# Fitting a helical minibinder to a cupin domain-containing protein

The site on this cupin domain-containing protein mixed two kinds of chemistry. Hydrophobic side chains in its loops and strands lay among lysines, acidic residues and exposed backbone. An 83-residue helical minibinder had to cover the greasy patches while still providing partners for the polar groups around them. All structures and binding changes described here were predicted by computation rather than observed.

Target sequence: MQIVEKAGTHGSFKGDAKIFSGEVKVEMMFKANEWRNFSGGLVEFSKGARSAWHTHPKGQTLIVTEGEIITKAEGQKAIIAKKGDVISCPVGVKHFHGASDTSAGAHIALTSEINGKNVEWLELVSDEEYEKALKEARN

Starting binder sequence: SEAQEEIQEFVQSLMEQLQEAAESPEATPEALDNIFYMMYNWFYNYAASYADDDEEEEFVERLLQELRQLFEQLLQELEQQEQ

The two are predicted to dock like this:
């Protein structure tokens, strides 16, 4: 049976400081189930906020929904993605994402799951690393 | 240990937020279940990266069980409030 889940009714919580820097609001939009092996979350970053470095054992797709999202994969140039852009995070690639230092940003995260394993959290992104990534993306 | 303190702080923050979400006037069983799903997954994947032996795994499992028990209690209370 088709189901429509209304926006704003999913519940939200704040991203913990152990895995995010700055203010981050998170909503679980939908879970994986028997016919869909990925979940969907909405992540809203205040300006200057970002995730820790992390990997996804089955990959992740981000869709930017508001503002700008800085995205950085280890060994690659950081990029600023804008509303409507899609960020593809391949299996095992160490990366982080967040808002710019001048404005908030938001994205949907479509994350594949296997028995409770859909992410490996690594170290927080320092202010220095974050500023470097921004400079990199703007040049 | 320092890692255990950080893990404990993480779960404590989640439990406080879960309680607050359940007390919200907009709270529903579905919303609480959604929040718990994500909290549980993120906490587990954070904590599992630091568990090197059986004792640390048991510590993490105890905290996961505490989080789940709080969720189940709050869910039951919320469902009793619905018609």
């Amino acid at each position: 049976m088709q189901i429509v889940e209304k926006a704003g009714t999913h519940g939200s919580f704040k991203g913990d400081a152990k895995i995010f820097s700055g203010e981050v609001k998170v909503e679980m939009m939908f879970k994986a189930n028997e016919w869909r092996n990925f979940s969907g979350g909405l992540v809203e970053f205040s300006k200057g906020a970002r995730s820790a470095w992390h990997t996804h054992p089955k990959g992740q797709t981000l869709i930017v929904t508001e503002g700008e999202i800085i995205t950085k994969a280890e060994g690659q140039k950081a990029i600023i993605a804008k509303k409507g852009d899609v960020i593809s995070c391949p299996v095992g690639v160490k990366h982080f994402h967040g808002a710019s230092d001048t404005s908030a940003g938001a994205h949907i995260a479509l994350t594949s799951e296997i028995n409770g394993k859909n992410v490996e959290w690594l170290e927080l992104v320092s202010d220095e690393e974050y500023e470097k990534a921004l400079k990199e993306a703007r040049n | 240990s320092e890692a255990q303190e950080e893990i404990q702080e993480f779960v404590q923050s989640l439990m406080e937020q879960l309680q607050e979400a359940a007390e919200s006037p907009e709270a529903t069983p579905e919303a609480l279940d959604n929040i718990f799903y994500m909290m549980y997954n993120w906490f587990y994947n954070y904590a599992a990266s630091y568990a090197d032996d059986d004792e640390e795994e048991e510590f993490v499992e105890r905290l996961l069980q505490e989080l789940r028990q709080l969720f189940e209690q709050l869910l039951q209370e919320l469902e009793q409030q619905e018609q």

At the start, binder helix 1 lay along the target loop carrying Lys14, Asp16, Lys18 and Ile19. Helix 2 covered the target's Phe13, Val26 and Met28 and reached its Val119 and Trp121. Each variant was built on the best design so far and compared with it.

## 1. Trp42His and Ala48Gln

In our computational screen, Trp42His with Ala48Gln was predicted to strengthen binding. In helix 2, the binder's Trp42 had packed against the target's Phe13, Ile19, Phe20, Val26 and Trp121. The smaller histidine touched only Ile19, Phe20 and Val26. Elsewhere, binder Met38 gained contact with target Glu27, and binder Asn41 lost its hydrogen bond to the backbone of target Gly116.

Position 48, farther along the helix, made no lasting contact before or after. A smaller ring at 42 may have let the helix settle more comfortably, although neither edit was tested alone. Both were carried forward.

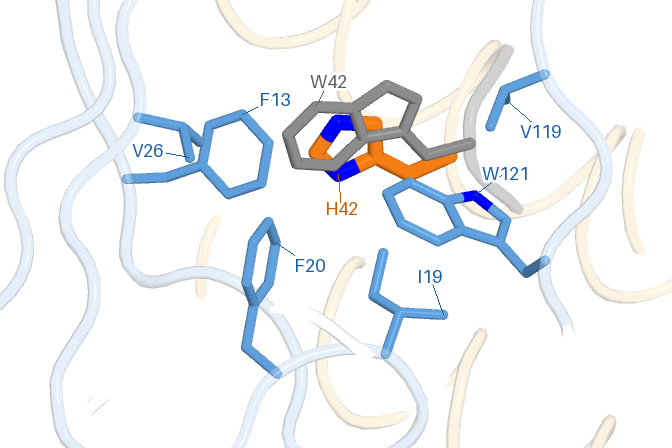
Trp42His beside target Phe13, Ile19, Phe20, Val26 and Trp121, with the old side chain gray, the new one orange and target residues blue. These views use one predicted model apiece and draw its polar contacts as dashes; the text goes by what most predictions agree on, which may be fewer bonds.

## 2. Asn45Phe and Tyr46Asp

Adding Asn45Phe and Tyr46Asp was expected to make binding much weaker. In helix 2, Asn45 had rested on target Val119, and Tyr46 on target Lys18, Ile19 and Trp121. The variant could not be placed reliably on the target. Putting a short, charged aspartate where a ring had covered hydrophobic surface was a plausible cause, though the bulky Phe45 may have contributed. Neither edit was kept.

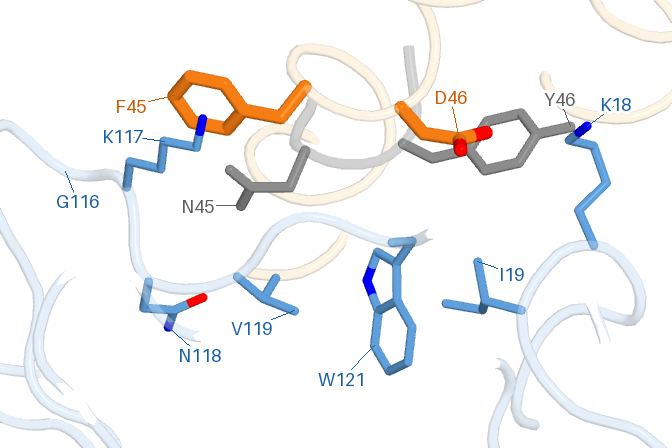
Asn45Phe and Tyr46Asp near target Lys18, Ile19, Val119 and Trp121.

## 3. Glu9Gln and Phe10Glu

The variant carrying Glu9Gln and Phe10Glu fell far below the best design so far in predicted affinity. In helix 1, Glu9 had formed a salt bridge with target Lys18, while Phe10 had packed against target Asp16, Lys18 and Ile19. No dependable arrangement of the complex emerged. Glutamine removed the bridging charge, and glutamate at 10 would have brought an acid close to Asp16, probably at a cost. The pair was discarded.

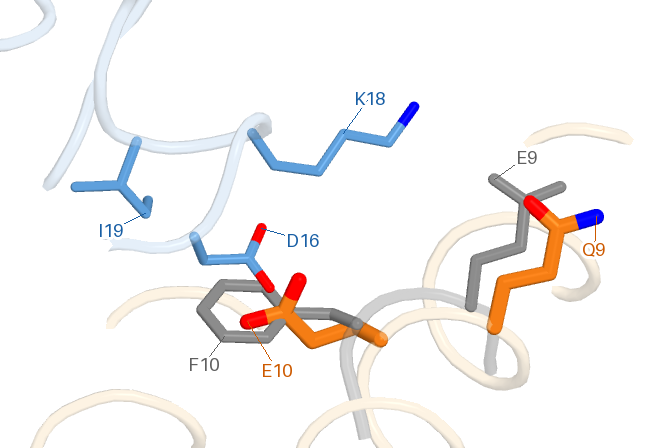
Glu9Gln and Phe10Glu beside target Asp16, Lys18 and Ile19.

## 4. Glu6Asp and Val60Ala

The screen predicted that Glu6Asp with Val60Ala would leave binding about unchanged. Like the glutamate before it, Asp6 in helix 1 packed against target Lys18 and formed a salt bridge with it, the flexible lysine apparently accommodating a shorter acid. Position 60, in helix 3, stayed clear of the target. Binder Tyr50 gained a hydrogen bond to the backbone of target Leu122, without evident benefit. The edits were not adopted.

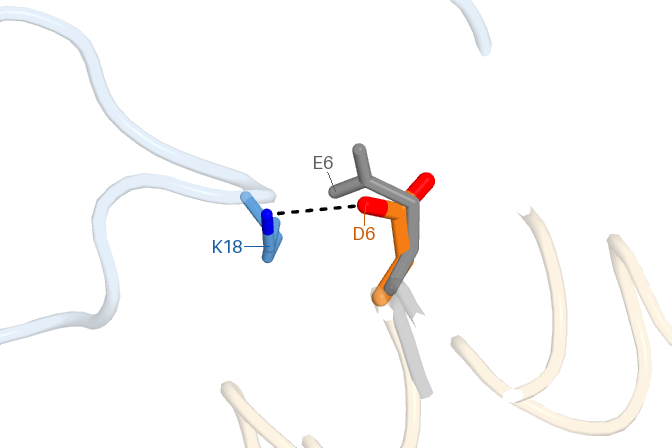
Glu6Asp beside target Lys18.

## 5. Asn45Ser and Tyr46Asp

Introducing Asn45Ser and Tyr46Asp was expected to weaken binding greatly. The model again gave no trustworthy complex, so new contacts could not be assigned. Asp46 had now fared badly beside both a large and a small residue at 45. This suggested that the tyrosine's packing on target Lys18, Ile19 and Trp121 mattered, although Asn45 had also been lost each time. Both edits were dropped.

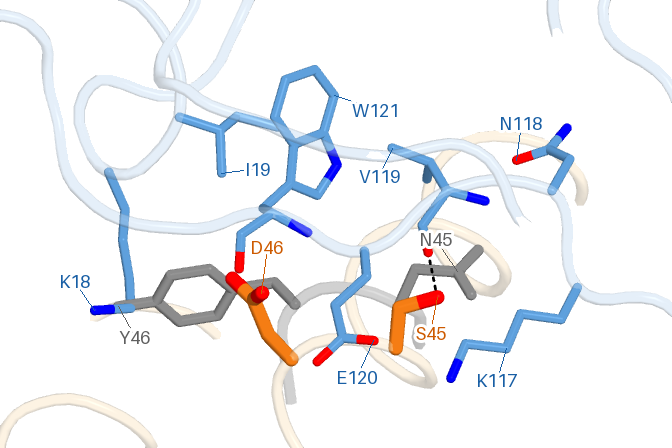
Asn45Ser and Tyr46Asp near target Lys18, Ile19, Val119 and Trp121.

## 6. Phe10Leu and Ala31Pro

With Phe10Leu and Ala31Pro on the binder, computed affinity decreased sharply. Leucine still touched target Asp16 but no longer reached Lys18 or Ile19, suggesting that hydrophobicity without the ring's breadth was insufficient. Proline, like alanine, only grazed target Thr9, His10 and Gly11, but it may have altered the beginning of helix 2. Binder Gln17 and Ile35 both lost contact with target Phe13, while binder His42 gained it. The variant was set aside.

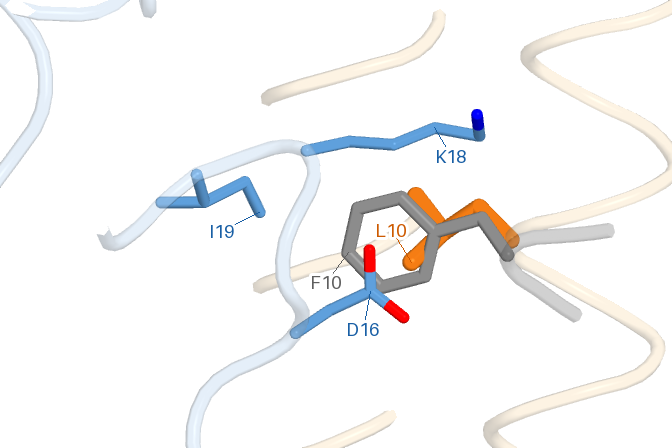
Phe10Leu beside target Asp16, Lys18 and Ile19.

## 7. Glu9Arg and Phe10Trp

In the screen, Glu9Arg with Phe10Trp was predicted to weaken binding. Tryptophan preserved the packing against target Asp16, Lys18 and Ile19. Arginine, which shares the charge of Lys18, lost the salt bridge and found no steady partner. Binder Tyr46 gained a hydrogen bond to Lys18, but binder Ser13 lost its bond to Asp16. Either the charge reversal or the larger ring could have unsettled helix 1, and neither was retained.

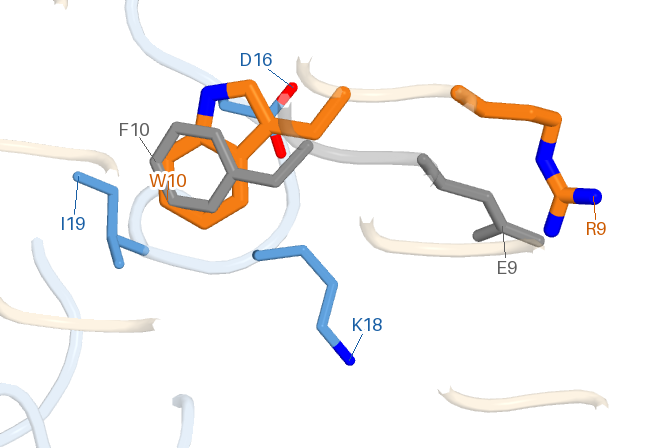
Glu9Arg and Phe10Trp beside target Asp16, Lys18 and Ile19.

## 8. Gln17Lys and Ala31Ser

Adding Gln17Lys and Ala31Ser was expected to make binding weaker. Gln17, in helix 1, had packed against target Phe13 and Lys14 and hydrogen-bonded to the Lys14 backbone. Lysine kept only the packing on Lys14, bringing like charges together. Ser31 merely brushed the target, as alanine had, so losing the glutamine seemed the likelier cause. The edits were not kept.

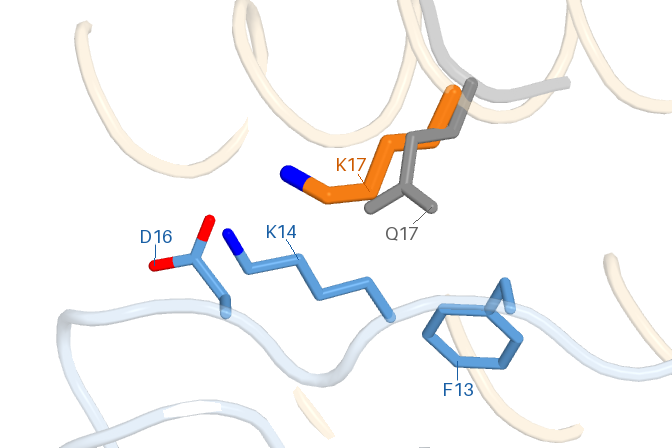
Gln17Lys beside target Phe13, Lys14 and Asp16.

## 9. Phe10Arg and Asn45Val

The variant with Phe10Arg and Asn45Val had far lower predicted affinity than the best design so far. Its position on the target was uncertain. Arginine might have paired with target Asp16, but it would also have put positive charge near Lys18 and removed the ring from Ile19. Valine, next to target Val119, is branched near the backbone and poorly suited to a helix. Both edits were discarded.

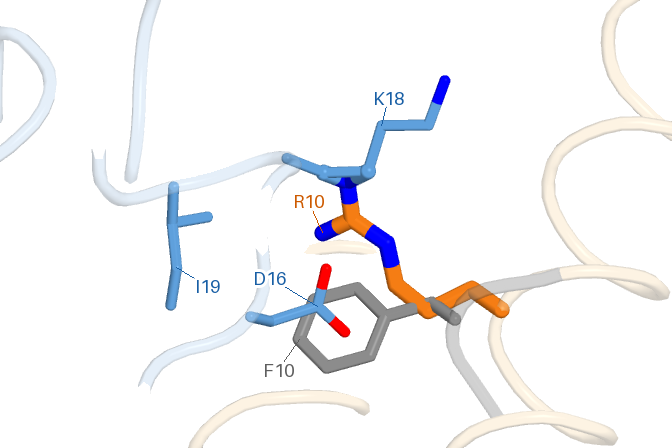
Phe10Arg beside target Asp16, Lys18 and Ile19.

## 10. Asp33Glu and Asn41Arg

The screen predicted weaker binding for Asp33Glu with Asn41Arg, both in helix 2. Asp33 had formed a salt bridge with target Lys31, which the longer glutamate did not maintain. Arg41 exchanged the asparagine's hydrogen bond to target Asn118 for a salt bridge with target Glu113. The new ion pair apparently did not repay the losses, and conserving charge at 33 had not conserved the contact. The pair was left out.

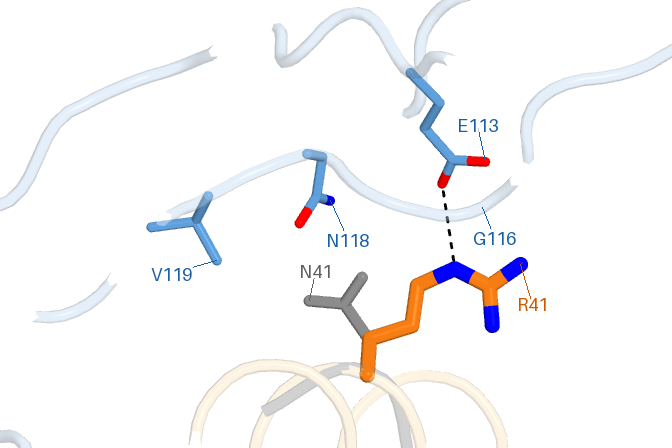
Asn41Arg near target Glu113, Gly116, Asn118 and Val119.

## 11. Glu9Ser and Phe10Val

Introducing Glu9Ser and Phe10Val was expected to make binding far weaker. No reliable structure of the complex resulted. Serine could not form a salt bridge with target Lys18, and valine was probably too small to span target Asp16, Lys18 and Ile19. Both also favor helices less than the residues they replaced. Neither was carried forward.

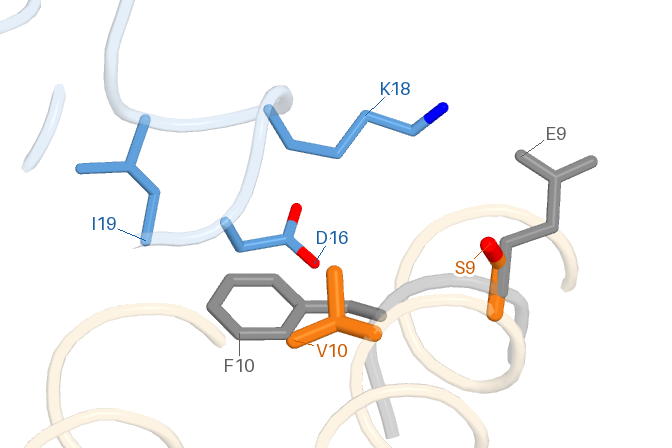
Glu9Ser and Phe10Val beside target Asp16, Lys18 and Ile19.

## 12. Glu6Trp and Phe10Asn

With Glu6Trp and Phe10Asn, computed affinity dropped steeply. The model could not settle on a placement for the binder. Tryptophan removed an acidic partner of target Lys18, while asparagine offered little hydrophobic surface to target Ile19. A ring at position 6 apparently could not stand in for the one lost a helical turn away. The variant was abandoned.

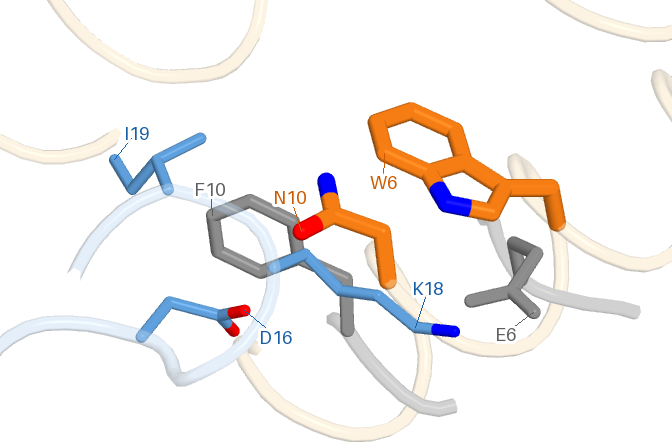
Glu6Trp and Phe10Asn near target Asp16, Lys18 and Ile19.

## 13. Asp33Thr and Ile35Trp

In the screen, Asp33Thr with Ile35Trp was predicted to weaken binding severely. Ile35, in helix 2, had fitted against target Gly11, Ser12 and Phe13, where an indole ring may have had too little room. Threonine also removed the charge that paired with target Lys31. The predicted complex was too uncertain to test either explanation, and both edits were dropped.

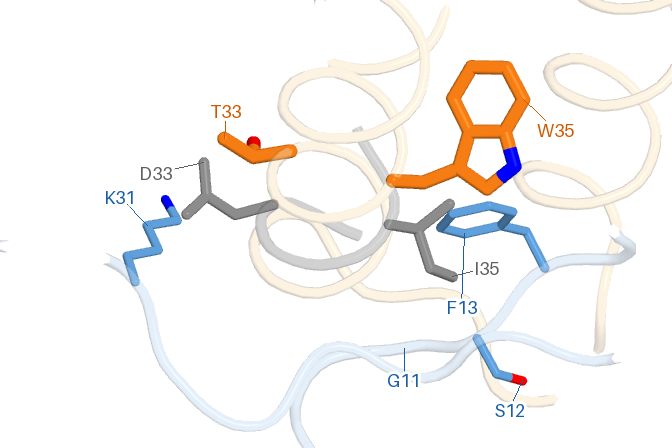
Asp33Thr and Ile35Trp near target Gly11, Ser12, Phe13 and Lys31.

## 14. Phe10Trp and Asn45Ile

Adding Phe10Trp and Asn45Ile was expected to make binding much weaker. Trp10 kept the phenylalanine's packing and added a hydrogen bond to target Asp16, while Ile45 touched target Lys117 as well as Val119. However, binder Glu9 lost its salt bridge to target Lys18, and binder Ser13 lost its bond to Asp16. That bond had also disappeared in variant 7, suggesting that the larger ring disturbed its neighbors. Neither edit was adopted.

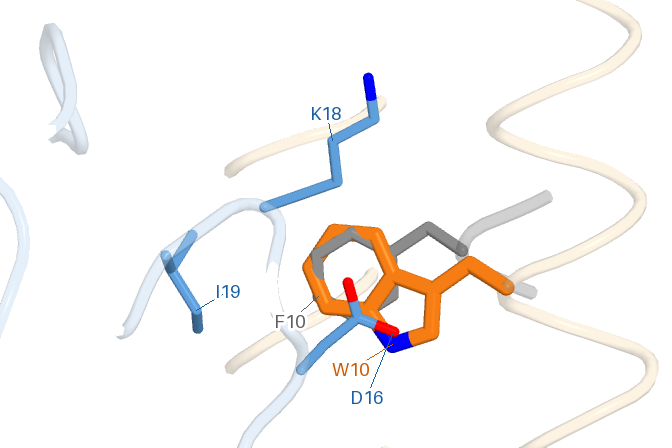
Phe10Trp beside target Asp16, Lys18 and Ile19.

## 15. Tyr37Ala and Met38Phe

The variant bearing Tyr37Ala and Met38Phe was far below the best design so far in modelled affinity. In helix 2, Tyr37 had packed against target Met28 and Lys31 and hydrogen-bonded to target Glu113; alanine kept none of this. Met38 had lain across target Phe13, Val26, Glu27 and Met28, whereas phenylalanine reached only Phe13 and Met28. Binder Gln17, Ile35 and Met39 all lost contact with Phe13, as though the rigid ring had upset the surrounding fit. The pair was discarded.

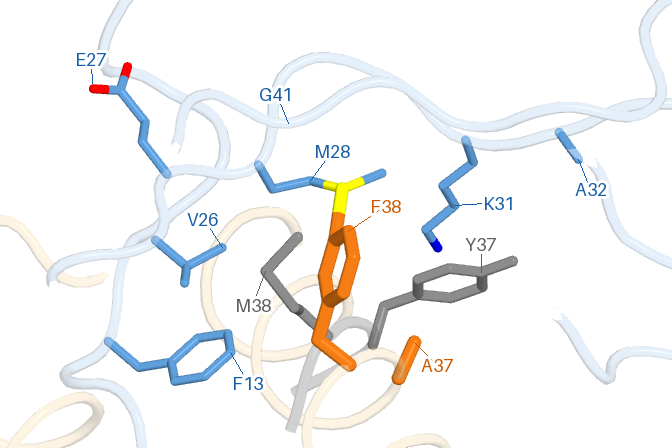
Tyr37Ala and Met38Phe near target Phe13, Val26, Met28 and Lys31.

## 16. Leu14Phe and Met38Phe

The screen predicted a large loss of binding for Leu14Phe with Met38Phe. Leu14, in helix 1, had touched target Phe13, but its replacement made no steady contact. Phe38 met target Phe13, Met28 and Ser39, again missing Val26 and Glu27. Binder His42 also left Val26, gaining Phe13 and Trp121. Flexible methionine seemed to follow this strand better than a ring, though Met38Phe was never tested alone. Both edits were dropped.

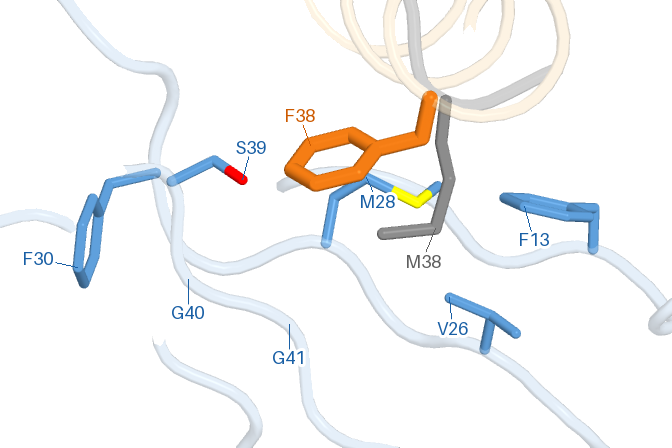
Met38Phe near target Phe13, Val26, Met28 and Ser39.

## 17. Glu6Trp and Asn45Glu

Introducing Glu6Trp and Asn45Glu was expected to weaken binding greatly. No credible bound arrangement was found. Tryptophan again took a polar partner from target Lys18. Glutamate at 45 might have reached target Lys117, but it would also have set a charge against hydrophobic Val119 and near acidic Glu120. The two effects could not be separated, and neither edit was kept.

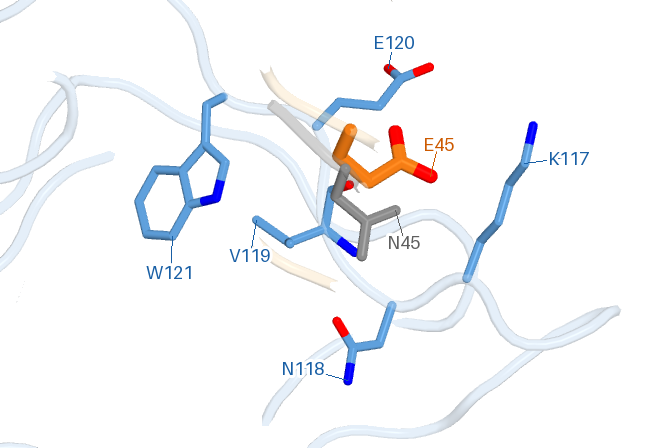
Asn45Glu near target Lys117, Val119 and Glu120.

## 18. Glu6Asn and Tyr37Thr

With Glu6Asn and Tyr37Thr on the binder, predicted affinity increased relative to the best design so far. Asn6 still packed against target Lys18, with a hydrogen bond replacing the salt bridge, while binder Glu9 continued to supply an opposite charge. Thr37 gave up the bond to target Glu113 but, unlike alanine, retained the packing on Met28 and Lys31. Binder Asn45 gained a hydrogen bond to target Lys117, and binder Asn34 lost contact with Met28.

Smaller side chains that preserved the packing may have allowed a better fit, but the contacts did not clearly explain the gain or assign it to either edit. Both were carried forward.

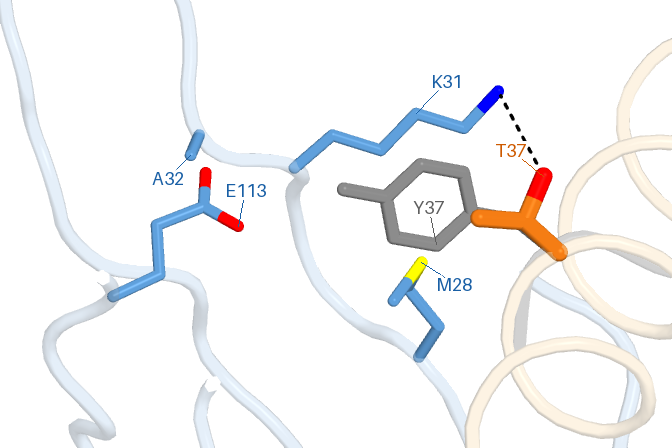
Tyr37Thr near target Met28, Lys31, Ala32 and Glu113.

## The resulting design

Variant 18 was the best design overall, carrying Glu6Asn, Tyr37Thr, Trp42His and Ala48Gln. It was predicted to bind far better than the starting binder, and its interface was modelled with confidence.

Final binder sequence: SEAQENIQEFVQSLMEQLQEAAESPEATPEALDNIFTMMYNHFYNYAQSYADDDEEEEFVERLLQELRQLFEQLLQELEQQEQ

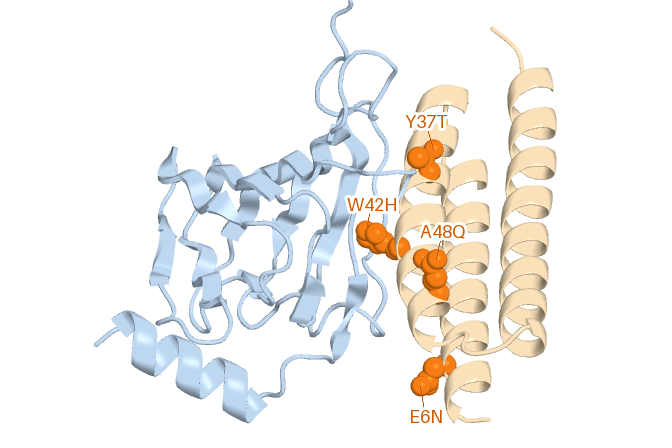
The whole final complex, with the target pale blue, the binder pale orange and the side chains that differ from the start as orange spheres.

## What the target wants from a binder

Because edits came in pairs, the preferences at single positions remained inferences. On helix 1, the predictions favored Phe10 over target Asp16, Lys18 and Ile19; every variant that replaced it fared worse. They also favored an acid at 9 and a modest polar residue at 6 facing Lys18, with Gln17 bonding to the backbone of target Lys14.

On helix 2, the predictions favored Ile35 and flexible Met38 against target Phe13, and Tyr46 over target Lys18 and Ile19. Asp33 suited target Lys31, while Asn41 and Asn45 suited the loop containing target Lys117 and Asn118. At 37 and 42, threonine and histidine sufficed where larger rings had stood.

The predictions argued against added bulk at binder positions 6, 14, 35 and 38, charge at 10 or 46, and positive side chains facing the target's lysines. Overall, they favored side chains sized to the hydrophobic patches, with well-placed polar partners around them.